Target, an HTH LytTR-type domain-containing protein from Eubacteriales: MGECKLLIKENEGILVCGNSTRVARIRVRDINYISCDNRIITIHTDGFQDSFYGKIGEVYNVLKGYGFEYVNESEIVNIMKIRKMHTNYVVLHEETELICSKTCKHRVRELMWN

Starting binder, an 80-residue minibinder: QDEEVEEIAFISIRFLRRRIRRVRARKRREGAGSARVRRERRRLRVMYESFLEIAERIRRRHGSAYDFLFDAIEREYEAV

In silico complex, binder last:
Amino acid sequence: MGECKLLIKENEGILVCGNSTRVARIRVRDINYISCDNRIITIHTDGFQDSFYGKIGEVYNVLKGYGFEYVNESEIVNIMKIRKMHTNYVVLHEETELICSKTCKHRVRELMWN
Amino acid sequence: QDEEVEEIAFISIRFLRRRIRRVRARKRREGAGSARVRRERRRLRVMYESFLEIAERIRRRHGSAYDFLFDAIEREYEAV
């Protein structure tokens, strides 16, 4: 099972993740957040999840221009999906709560307030 | 009660409005034909589409109470 390659079809707003044996096409606007656990990346949307072997930093690199930012070392949030920000966590519109590290809180708050 | 809606609109709208302003400023500096400006407009469209879905959720819960704000954002986006 090989590492998936990532690209954005910018005219379509589609994240493509695939290798020689699989391909997933995910609308960027549907992505709520991304998580990484033991080098398995999971793309979270309202209706489904897609998981693949990879590095979260590579996911960040292709998505950061679309309003995605780390909330902690293992999770990246779509800022357009944040409903509420608390002291130590954010709440998304679909009610997921993500821990927001002290370092990442300042970065995310700066994007929202300034 | 309405705290939830107010926070949603503020967070998403502030972020989106800043991105709109940034793309407009870059268009002024580099021109509409710049590869960077075209790329940023495509990315902005994706974020605007996310905003439209969020606005629809708010309308289902609160009717037209925030349409003045959504209309302002639409006008700003269309000027890009």
């Amino acid at each position: 099972m090989g590492e998936c390659k990532l690209l954005i079809k910018e005219n379509e707003g589609i994240l493509v993740c695939g290798n020689s044996t699989r391909v997933a096409r995910i609308r960027v606007r549907d992505i709520n957040y991304i998580s990484c656990d033991n080098r398995i990346i999971t793309i979270h949307t309202d209706g489904f999840q897609d998981s693949f072997y990879g590095k979260i930093g590579e996911v960040y690199n292709v998505l950061k221009g679309y309003g995605f930012e780390y909330v902690n070392e293992s999770e990246i949030v779509n800022i357009m999906k944040i409903r509420k920000m608390h002291t130590n966590y954010v709440v998304l519109h679909e009610e997921t709560e993500l821990i927001c590290s002290k370092t990442c809180k300042h970065r995310v708050r700066e994007l929202m307030w300034n | 009660q309405d705290e939830e809606v107010e926070e949603i609109a503020f967070i998403s709208i502030r972020f989106l409005r800043r991105r709109i302003r940034r793309v407009r400023a870059r268009k002024r500096r580099e021109g509409a034909g710049s590869a960077r400006v075209r790329r940023e407009r495509r990315r902005l469209r994706v974020m605007y589409e996310s905003f439209l879905e969020i606005a629809e959720r708010i309308r289902r819960r609160h009717g037209s109470a925030y349409d003045f704000l959504f209309d302002a954002i639409e006008r700003e986006y269309e000027a890009v």

LytTR domains are best known as DNA-binding domains of bacterial regulators. The site studied here mixes greasy and charged surface. Its nonpolar part includes the target's Val28, Ile79, Met80, Ile82, Leu111, Met112 and Trp113. Around these lie positive residues, notably Arg29, Lys81, Arg83 and Lys84, with a negative one, Glu10, toward one edge. Exposed backbone near Gly65, Met80 and Asn114 offers hydrogen-bonding groups as well. The starting binder covers this surface with two helices, called helix 1 and helix 2 below.

Every structure and every binding outcome here is computed, not measured, so read each one as a prediction. Each variant is compared with the parent sequence, meaning the best design so far; a variant that beats it becomes the new parent.

## Variant 1: Arg43Gln and Ser50Leu

Both mutations are in helix 2 of the binder. Arg43 forms a salt bridge with the target's Glu10 and lies against Gly65 and Tyr66. Ser50 touches only Met80. Does the Arg43Gln, Ser50Leu variant lose or gain predicted affinity relative to the parent sequence?

Result: It is predicted to gain affinity, and it becomes the new parent. Gln43 keeps Gly65 and Tyr66 but gives up the salt bridge, while the neighboring Arg42 now pairs with Glu10. Leu50 reaches Arg29, Met80 and Lys81. The larger nonpolar side chain probably covers more of the target, though the two mutations are not tested apart.

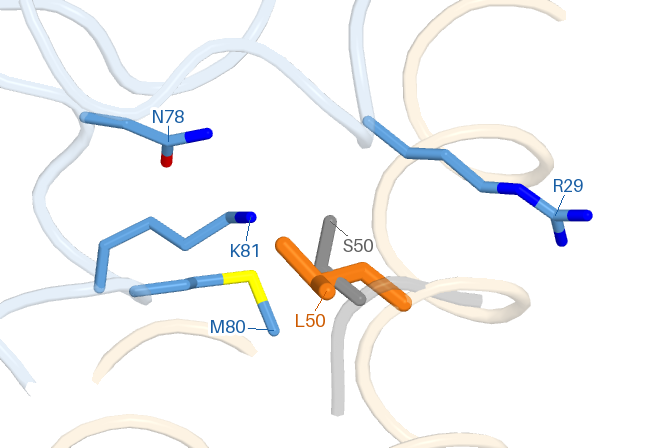
Close-up of Ser50Leu with the target's Arg29, Asn78, Met80 and Lys81; the old side chain is gray, the new one orange and the target's residues blue. Throughout, dashed lines are the polar contacts of just the one model drawn; the text follows the consensus of the predictions, so the two can differ.

## Variant 2: Arg14Phe and Arg19Tyr

These positions are in helix 1. Arg14 lies against the target's Trp113, and Arg19 hydrogen-bonds to the backbone of Gly65. Assuming this variant were built, would it be expected to beat the parent sequence at binding the target?

Result: Probably not; it is predicted to fall far short, and the parent stays. The model gives no reliable placement for this variant, so its new contacts cannot be read. One plausible reason is the loss of two positive, hydrogen-bonding side chains, but the pair cannot be separated.

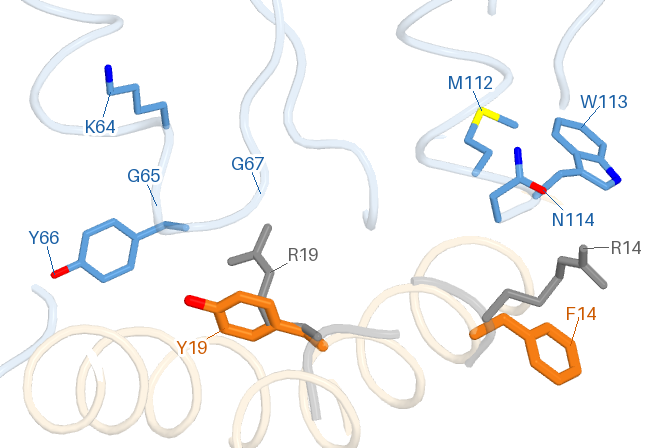
Close-up of Arg14Phe and Arg19Tyr, with the variant laid onto the earlier design's pose, near the target's Gly65, Tyr66, Trp113 and Asn114.

## Variant 3: Glu7Phe and Ile8Gln

Two neighbors near the start of helix 1 change together. Glu7 rests on the target's Lys84, and Ile8 touches Arg83 and His93. Do Glu7Phe and Ile8Gln weaken or strengthen predicted binding?

Result: They are predicted to strengthen it, and this variant becomes the parent. Phe7 spreads over Ile82, Arg83, Lys84, Met85 and Met112. Gln8 hydrogen-bonds to the backbone of Met80 and still touches Arg83. A likely reading is that a large aromatic suits the broad surface at 7 while a polar side chain suits the exposed backbone at 8, with the credit shared.

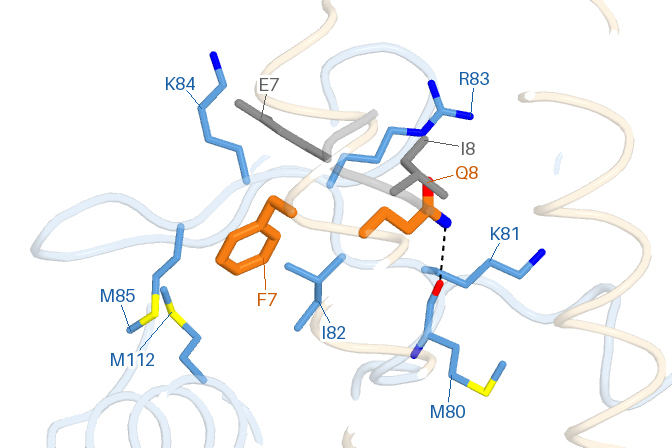
Close-up of Glu7Phe and Ile8Gln with the target's Met80, Ile82, Arg83, Lys84 and Met112.

## Variant 4: Phe51Ile and Glu53Arg

In helix 2, Phe51 only grazes the target's Met80, while Glu53 forms a salt bridge with Arg29. Is the Phe51Ile, Glu53Arg variant predicted to bind the target more strongly?

Result: No, it is predicted to bind more weakly, and the parent stays. Ile51 makes fuller contact with Met80. Arg53 finds a new partner in Asp30 but now sits beside Arg29, a residue of the same charge. That repulsion is a reasonable suspect, although Phe51Ile may contribute.

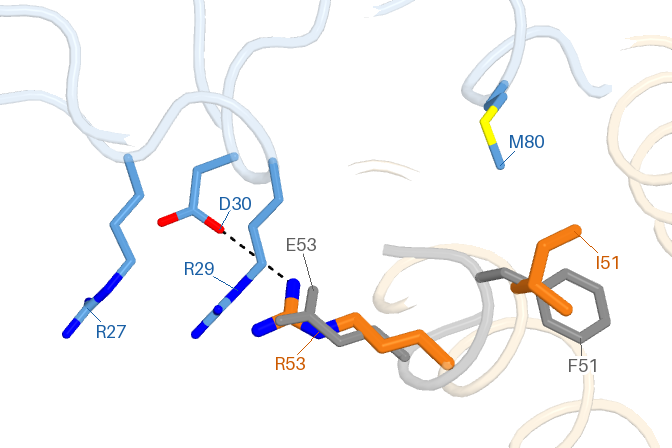
Close-up of Phe51Ile and Glu53Arg with the target's Arg27, Arg29, Asp30 and Met80.

## Variant 5: Phe51Asp

Here position 51 of helix 2 changes alone. Phe51 has only marginal contact with the target's Met80. Is Phe51Asp something to regret ordering, going by predicted binding?

Result: Probably; predicted binding gets much worse, and the parent stays. No trustworthy pose emerges, so there are no new contacts to describe. Such slight contact with the target does not explain so large a drop. Perhaps Phe51 helps hold the binder itself together, a role a charged side chain would fill poorly.

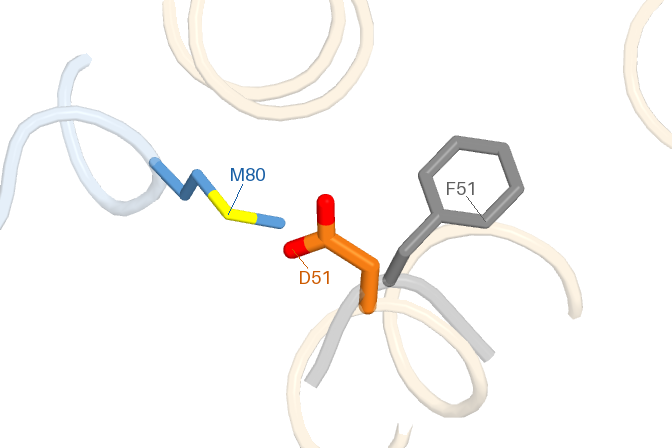
Close-up of Phe51Asp, with the variant laid onto the earlier design's pose, beside the target's Met80.

## Variant 6: Arg14Lys and Leu50Phe

In the current parent, Arg14 of helix 1 hydrogen-bonds to the backbone of the target's Leu111 and Asn114 and lies against both residues. Leu50 of helix 2 covers Arg29, Met80 and Lys81. True or false: Arg14Lys with Leu50Phe is predicted to make a weaker binder of the target.

Result: False; predicted binding barely shifts, and the parent stays. Lys14 keeps only its contact with Leu111, while Phe50 touches the same three residues as Leu50. Position 50 apparently accepts either nonpolar side chain. Lys14 retains the positive charge, but a small loss there could be hidden by a small gain at 50.

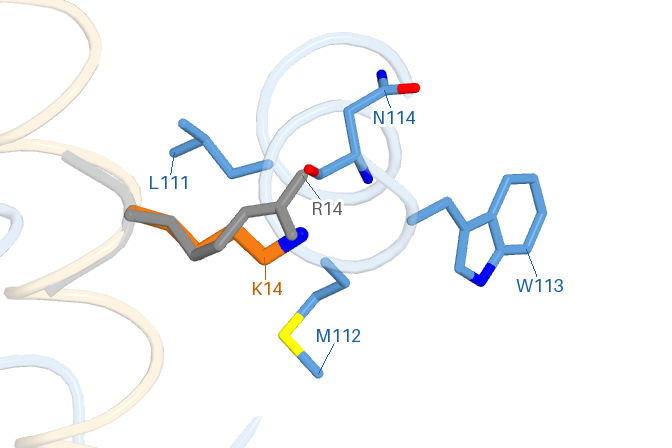
Close-up of Arg14Lys with the target's Leu111, Met112, Trp113 and Asn114.

## Variant 7: Leu50Ser and Ala55Glu

Both positions are in helix 2. Leu50 lies on the target's Arg29, Met80 and Lys81; Ala55 has no steady contact with the target. Does this variant lose or gain predicted affinity relative to the parent sequence?

Result: It is predicted to lose a great deal of affinity, and the parent stays. Ser50 touches only Met80, and Glu55 makes no steady target contact. The smaller, polar Ser50 likely leaves nonpolar surface poorly covered, but a contribution from Ala55Glu cannot be excluded.

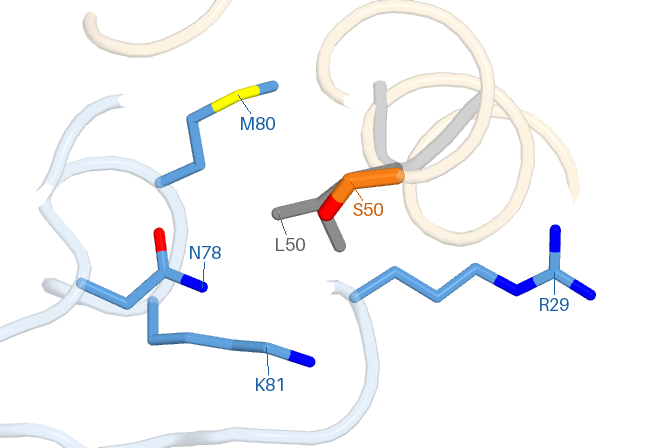
Close-up of Leu50Ser with the target's Arg29, Asn78, Met80 and Lys81.

## Variant 8: Phe51Met

Position 51 of helix 2 is changed alone again. Phe51 still only skims the target's Met80. Assuming the Phe51Met variant were built, would it be expected to beat the parent sequence?

Result: Probably not; the two are predicted to be about even, so the parent stays. Met51 has the same marginal contact with Met80. Like Phe, Met is large and nonpolar, which probably explains why it is tolerated where Asp was not.

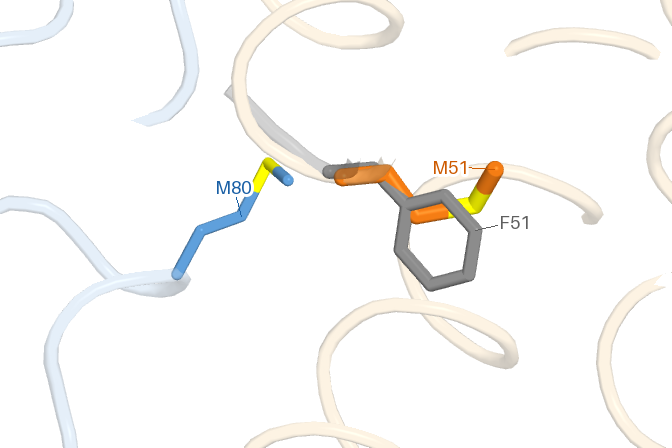
Close-up of Phe51Met beside the target's Met80.

## Variant 9: Met47Phe and Phe51Tyr

Met47, in helix 2, touches the target's Tyr66, and Phe51 remains at the margin near Met80. Does Met47Phe with Phe51Tyr weaken or strengthen predicted binding?

Result: It is predicted to weaken binding severely, and the parent stays. Phe47 actually touches more of the target: Tyr66, Gly67 and Met80. Tyr51 stays marginal. Meanwhile, helix 1 loses Gln8's hydrogen bond to the backbone of Met80 and contacts made by Ile11 and Ser12. The bulkier Phe47 may disturb the fit elsewhere, though the mutations are not separated.

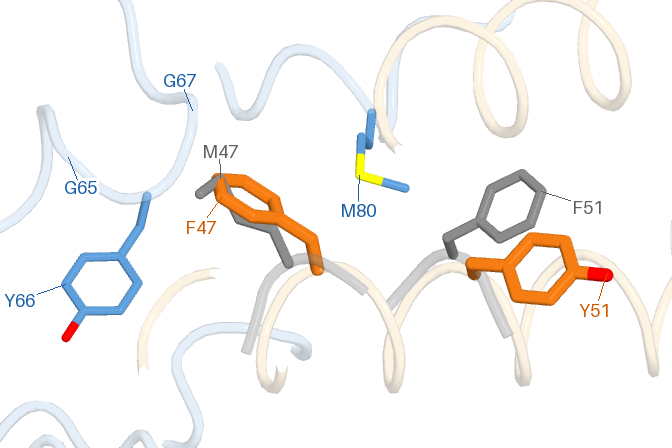
Close-up of Met47Phe and Phe51Tyr with the target's Gly65, Tyr66, Gly67 and Met80.

## Variant 10: Gln8Leu

This single mutation is in helix 1. Gln8 hydrogen-bonds to the backbone of the target's Met80 and lies against Arg83. Is the Gln8Leu variant predicted to bind the target more strongly?

Result: No, it is predicted to bind more weakly, and the parent stays. Leu8 makes only slight contact with Ile82. Leu cannot form a side-chain hydrogen bond, so the lost link to Met80's backbone is the likely cost.

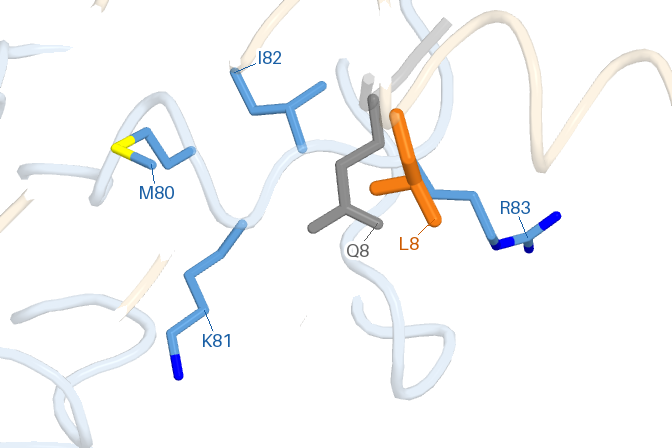
Close-up of Gln8Leu with the target's Met80, Lys81, Ile82 and Arg83.

## Variant 11: Phe10His and Arg39Thr

Phe10 of helix 1 touches the target's Met112, and Arg39 of helix 2 lies against Glu10. Are Phe10His and Arg39Thr something to regret ordering, going by predicted binding?

Result: Not really; predicted binding is about unchanged, and the parent stays. His10 has no steady target contact, and Thr39 scarcely reaches Glu10. Both original contacts are probably peripheral, although opposite effects could also cancel.

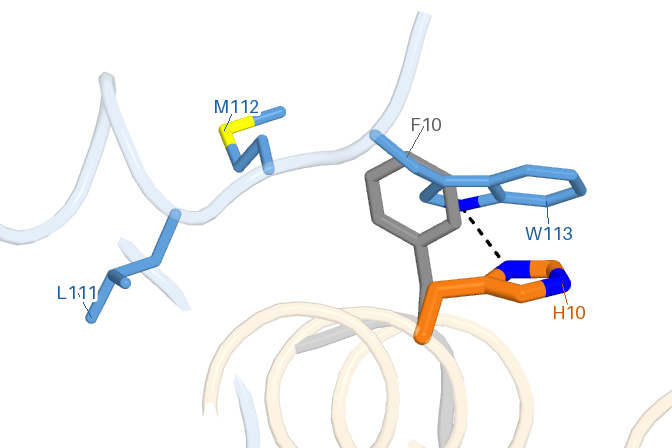
Close-up of Phe10His with the target's Leu111, Met112 and Trp113.

## Variant 12: Ile11Lys and Leu50Lys

Ile11 of helix 1 lies on the target's Leu111. Leu50 of helix 2 covers Arg29, Met80 and Lys81. True or false: Ile11Lys with Leu50Lys is predicted to make a weaker binder of the target.

Result: True, it is predicted to become much weaker, and the parent stays. The modeled pose is too uncertain to give new contacts. Two positive charges replace nonpolar side chains, and Lys50 would be placed near the target's own Arg29 and Lys81. That is a likely problem, but the share owed to each mutation is unknown.

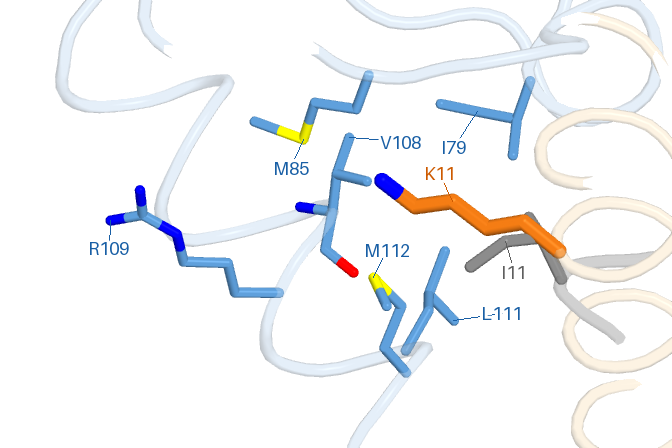
Close-up of Ile11Lys, with the variant laid onto the earlier design's pose, near the target's Ile79, Met85, Leu111 and Met112.

## Variant 13: Val46Ala and Ile54Thr

Both mutations are in helix 2. Val46 touches the target's Val28 and Tyr66, and Ile54 lies on Met80. Does this variant lose or gain predicted affinity relative to the parent sequence?

Result: It is predicted to lose much affinity, and the parent stays. Ala46 keeps Tyr66 but not Val28, and Thr54 hardly meets Met80. Replacing Val with a smaller side chain and Ile with a more polar one probably weakens nonpolar packing, with the two effects unseparated.

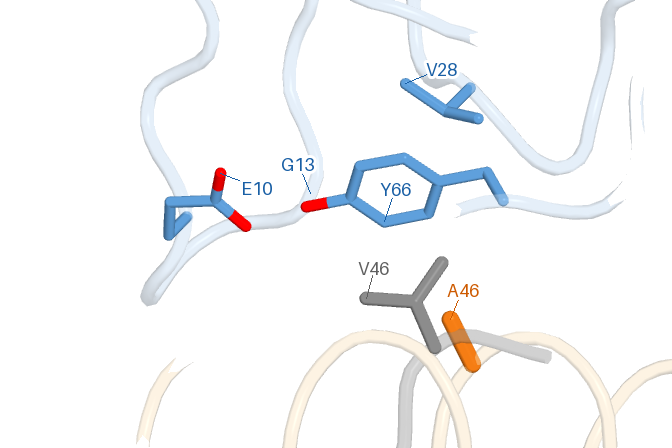
Close-up of Val46Ala with the target's Glu10, Gly13, Val28 and Tyr66.

## Variant 14: Phe10Tyr and Phe15His

Both positions are in helix 1. Phe10 touches the target's Met112, while Phe15 is buried against Gly67, Ile79, Met80 and Leu111. Assuming this variant were built, would it be expected to beat the parent sequence?

Result: Probably not; it is predicted to fall short, and the parent stays. Tyr10 moves to Trp113. His15 retains Gly67 and Ile79 but loses Met80 and Leu111. The smaller, more polar His is probably a poorer match for this nonpolar surface, though Phe10Tyr may also matter.

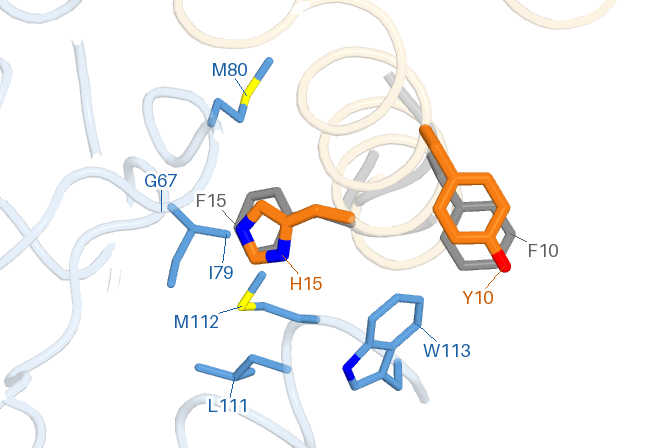
Close-up of Phe10Tyr and Phe15His with the target's Gly67, Ile79, Met80, Leu111 and Trp113.

## Variant 15: Arg57Glu

This single mutation is toward the end of helix 2. In the parent, Arg57 sits close to the target's Arg83, which carries the same charge. Does Arg57Glu weaken or strengthen predicted binding?

Result: It is predicted to strengthen binding, and this variant becomes the parent. Glu57 forms a salt bridge with Arg83. Exchanging repulsion for attraction is the likely reason, and the gain belongs to this mutation alone, even though some helix 1 contacts shift.

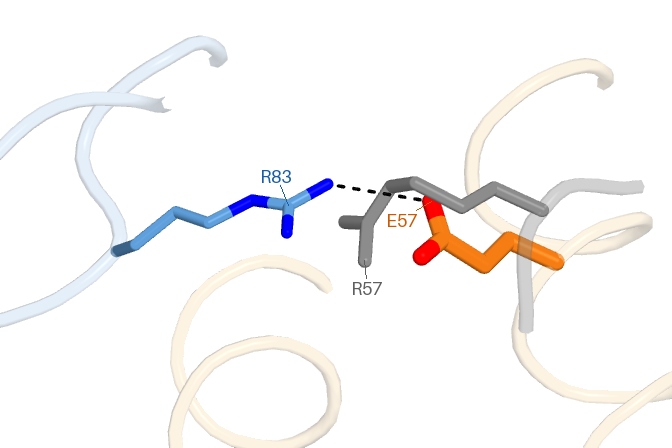
Close-up of Arg57Glu with the target's Arg83.

## Variant 16: Glu4Leu and Glu53Ala

Glu4 of helix 1 forms a salt bridge with the target's Lys84 and also touches Arg83. Glu53 of helix 2 forms one with Arg29. Is the Glu4Leu, Glu53Ala variant predicted to bind the target more strongly?

Result: No, it is predicted to bind far more weakly, and the parent stays. Leu4 still lies on Arg83 and Lys84, but without a charge to pair. Ala53 has no steady target contact. Losing two salt bridges to a positive surface is the probable cause; which loss costs more is unknown.

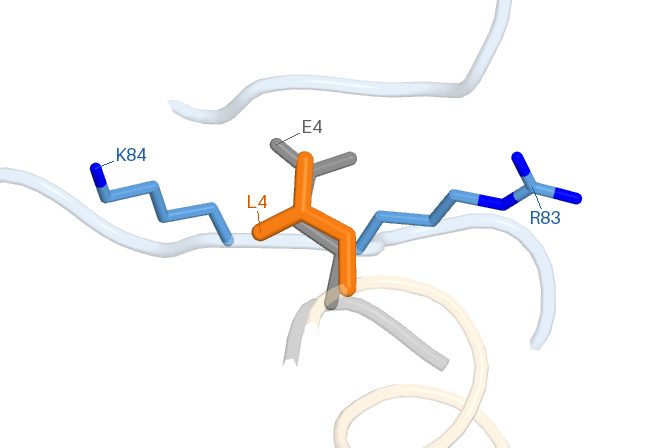
Close-up of Glu4Leu with the target's Arg83 and Lys84.

## Variant 17: Gln8Glu

Position 8 of helix 1 changes alone. Gln8 hydrogen-bonds to the backbone of the target's Met80 and to Arg83. Is Gln8Glu something to regret ordering, going by predicted binding?

Result: Probably; predicted binding gets much worse, and the parent stays. Glu8 gains a salt bridge with Arg83 but loses the bond to Met80's backbone, and Glu57 loses its own salt bridge with Arg83. The new charge pair probably does not repay those losses.

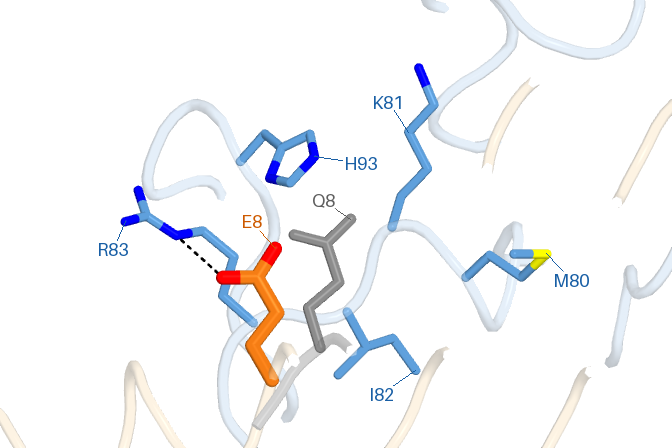
Close-up of Gln8Glu with the target's Met80, Lys81, Ile82, Arg83 and His93.

## The best design and its lessons

The overall best is the variant that added Arg57Glu. It carries Glu7Phe, Ile8Gln, Arg43Gln, Ser50Leu and Arg57Glu, and is predicted to bind far better than the starting design.

Final binder: QDEEVEFQAFISIRFLRRRIRRVRARKRREGAGSARVRRERRQLRVMYELFLEIAEEIRRRHGSAYDFLFDAIEREYEAV

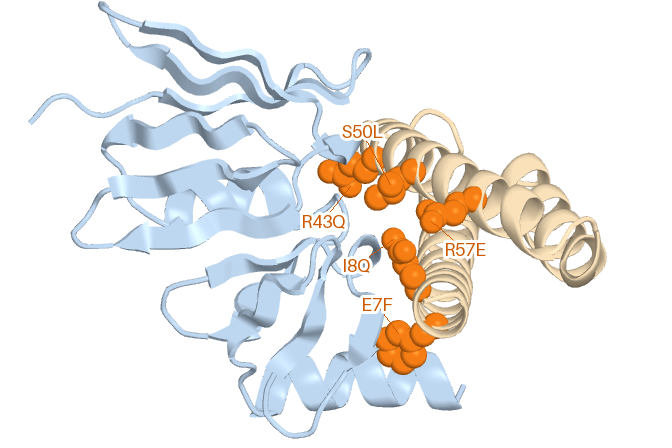
The whole final complex, with the target in pale blue, the binder in pale orange and the side chains that differ from the start shown as orange spheres.

What does this target want from a binder? The predictions favor a nonpolar center with well-placed polar and negative groups around it. In helix 1, Phe7, Ile11 and Phe15 cover nonpolar surface; in helix 2, Val46, Met47 and Leu50 do the same. Position 50 appears to accept Leu or Phe, but Ser and Lys appear in much weaker variants. Position 51 tolerates Met and clearly disfavors Asp, despite scarcely touching the target.

Position 8 favors Gln over both Leu and Glu, each tested alone, which points to the value of its hydrogen bond to Met80's backbone. Arg14 and Arg19 also reach target backbone. Lys at 14 looks tolerable, while the aromatic pair at 14 and 19 does not.

Against the target's positive residues, the predictions favor negative side chains: Glu57 facing Arg83, which has the clearest support, and probably Glu4 facing Lys84 and Glu53 facing Arg29. Yet Gln8Glu warns that another negative charge is not automatically useful.

What to avoid, then, is positive charge beside Arg29, Lys81 or Arg83, polar or shrunken side chains in the nonpolar center, and extra bulk at 47. Several of these lessons rest on paired mutations, so they remain tentative until each change is tested alone.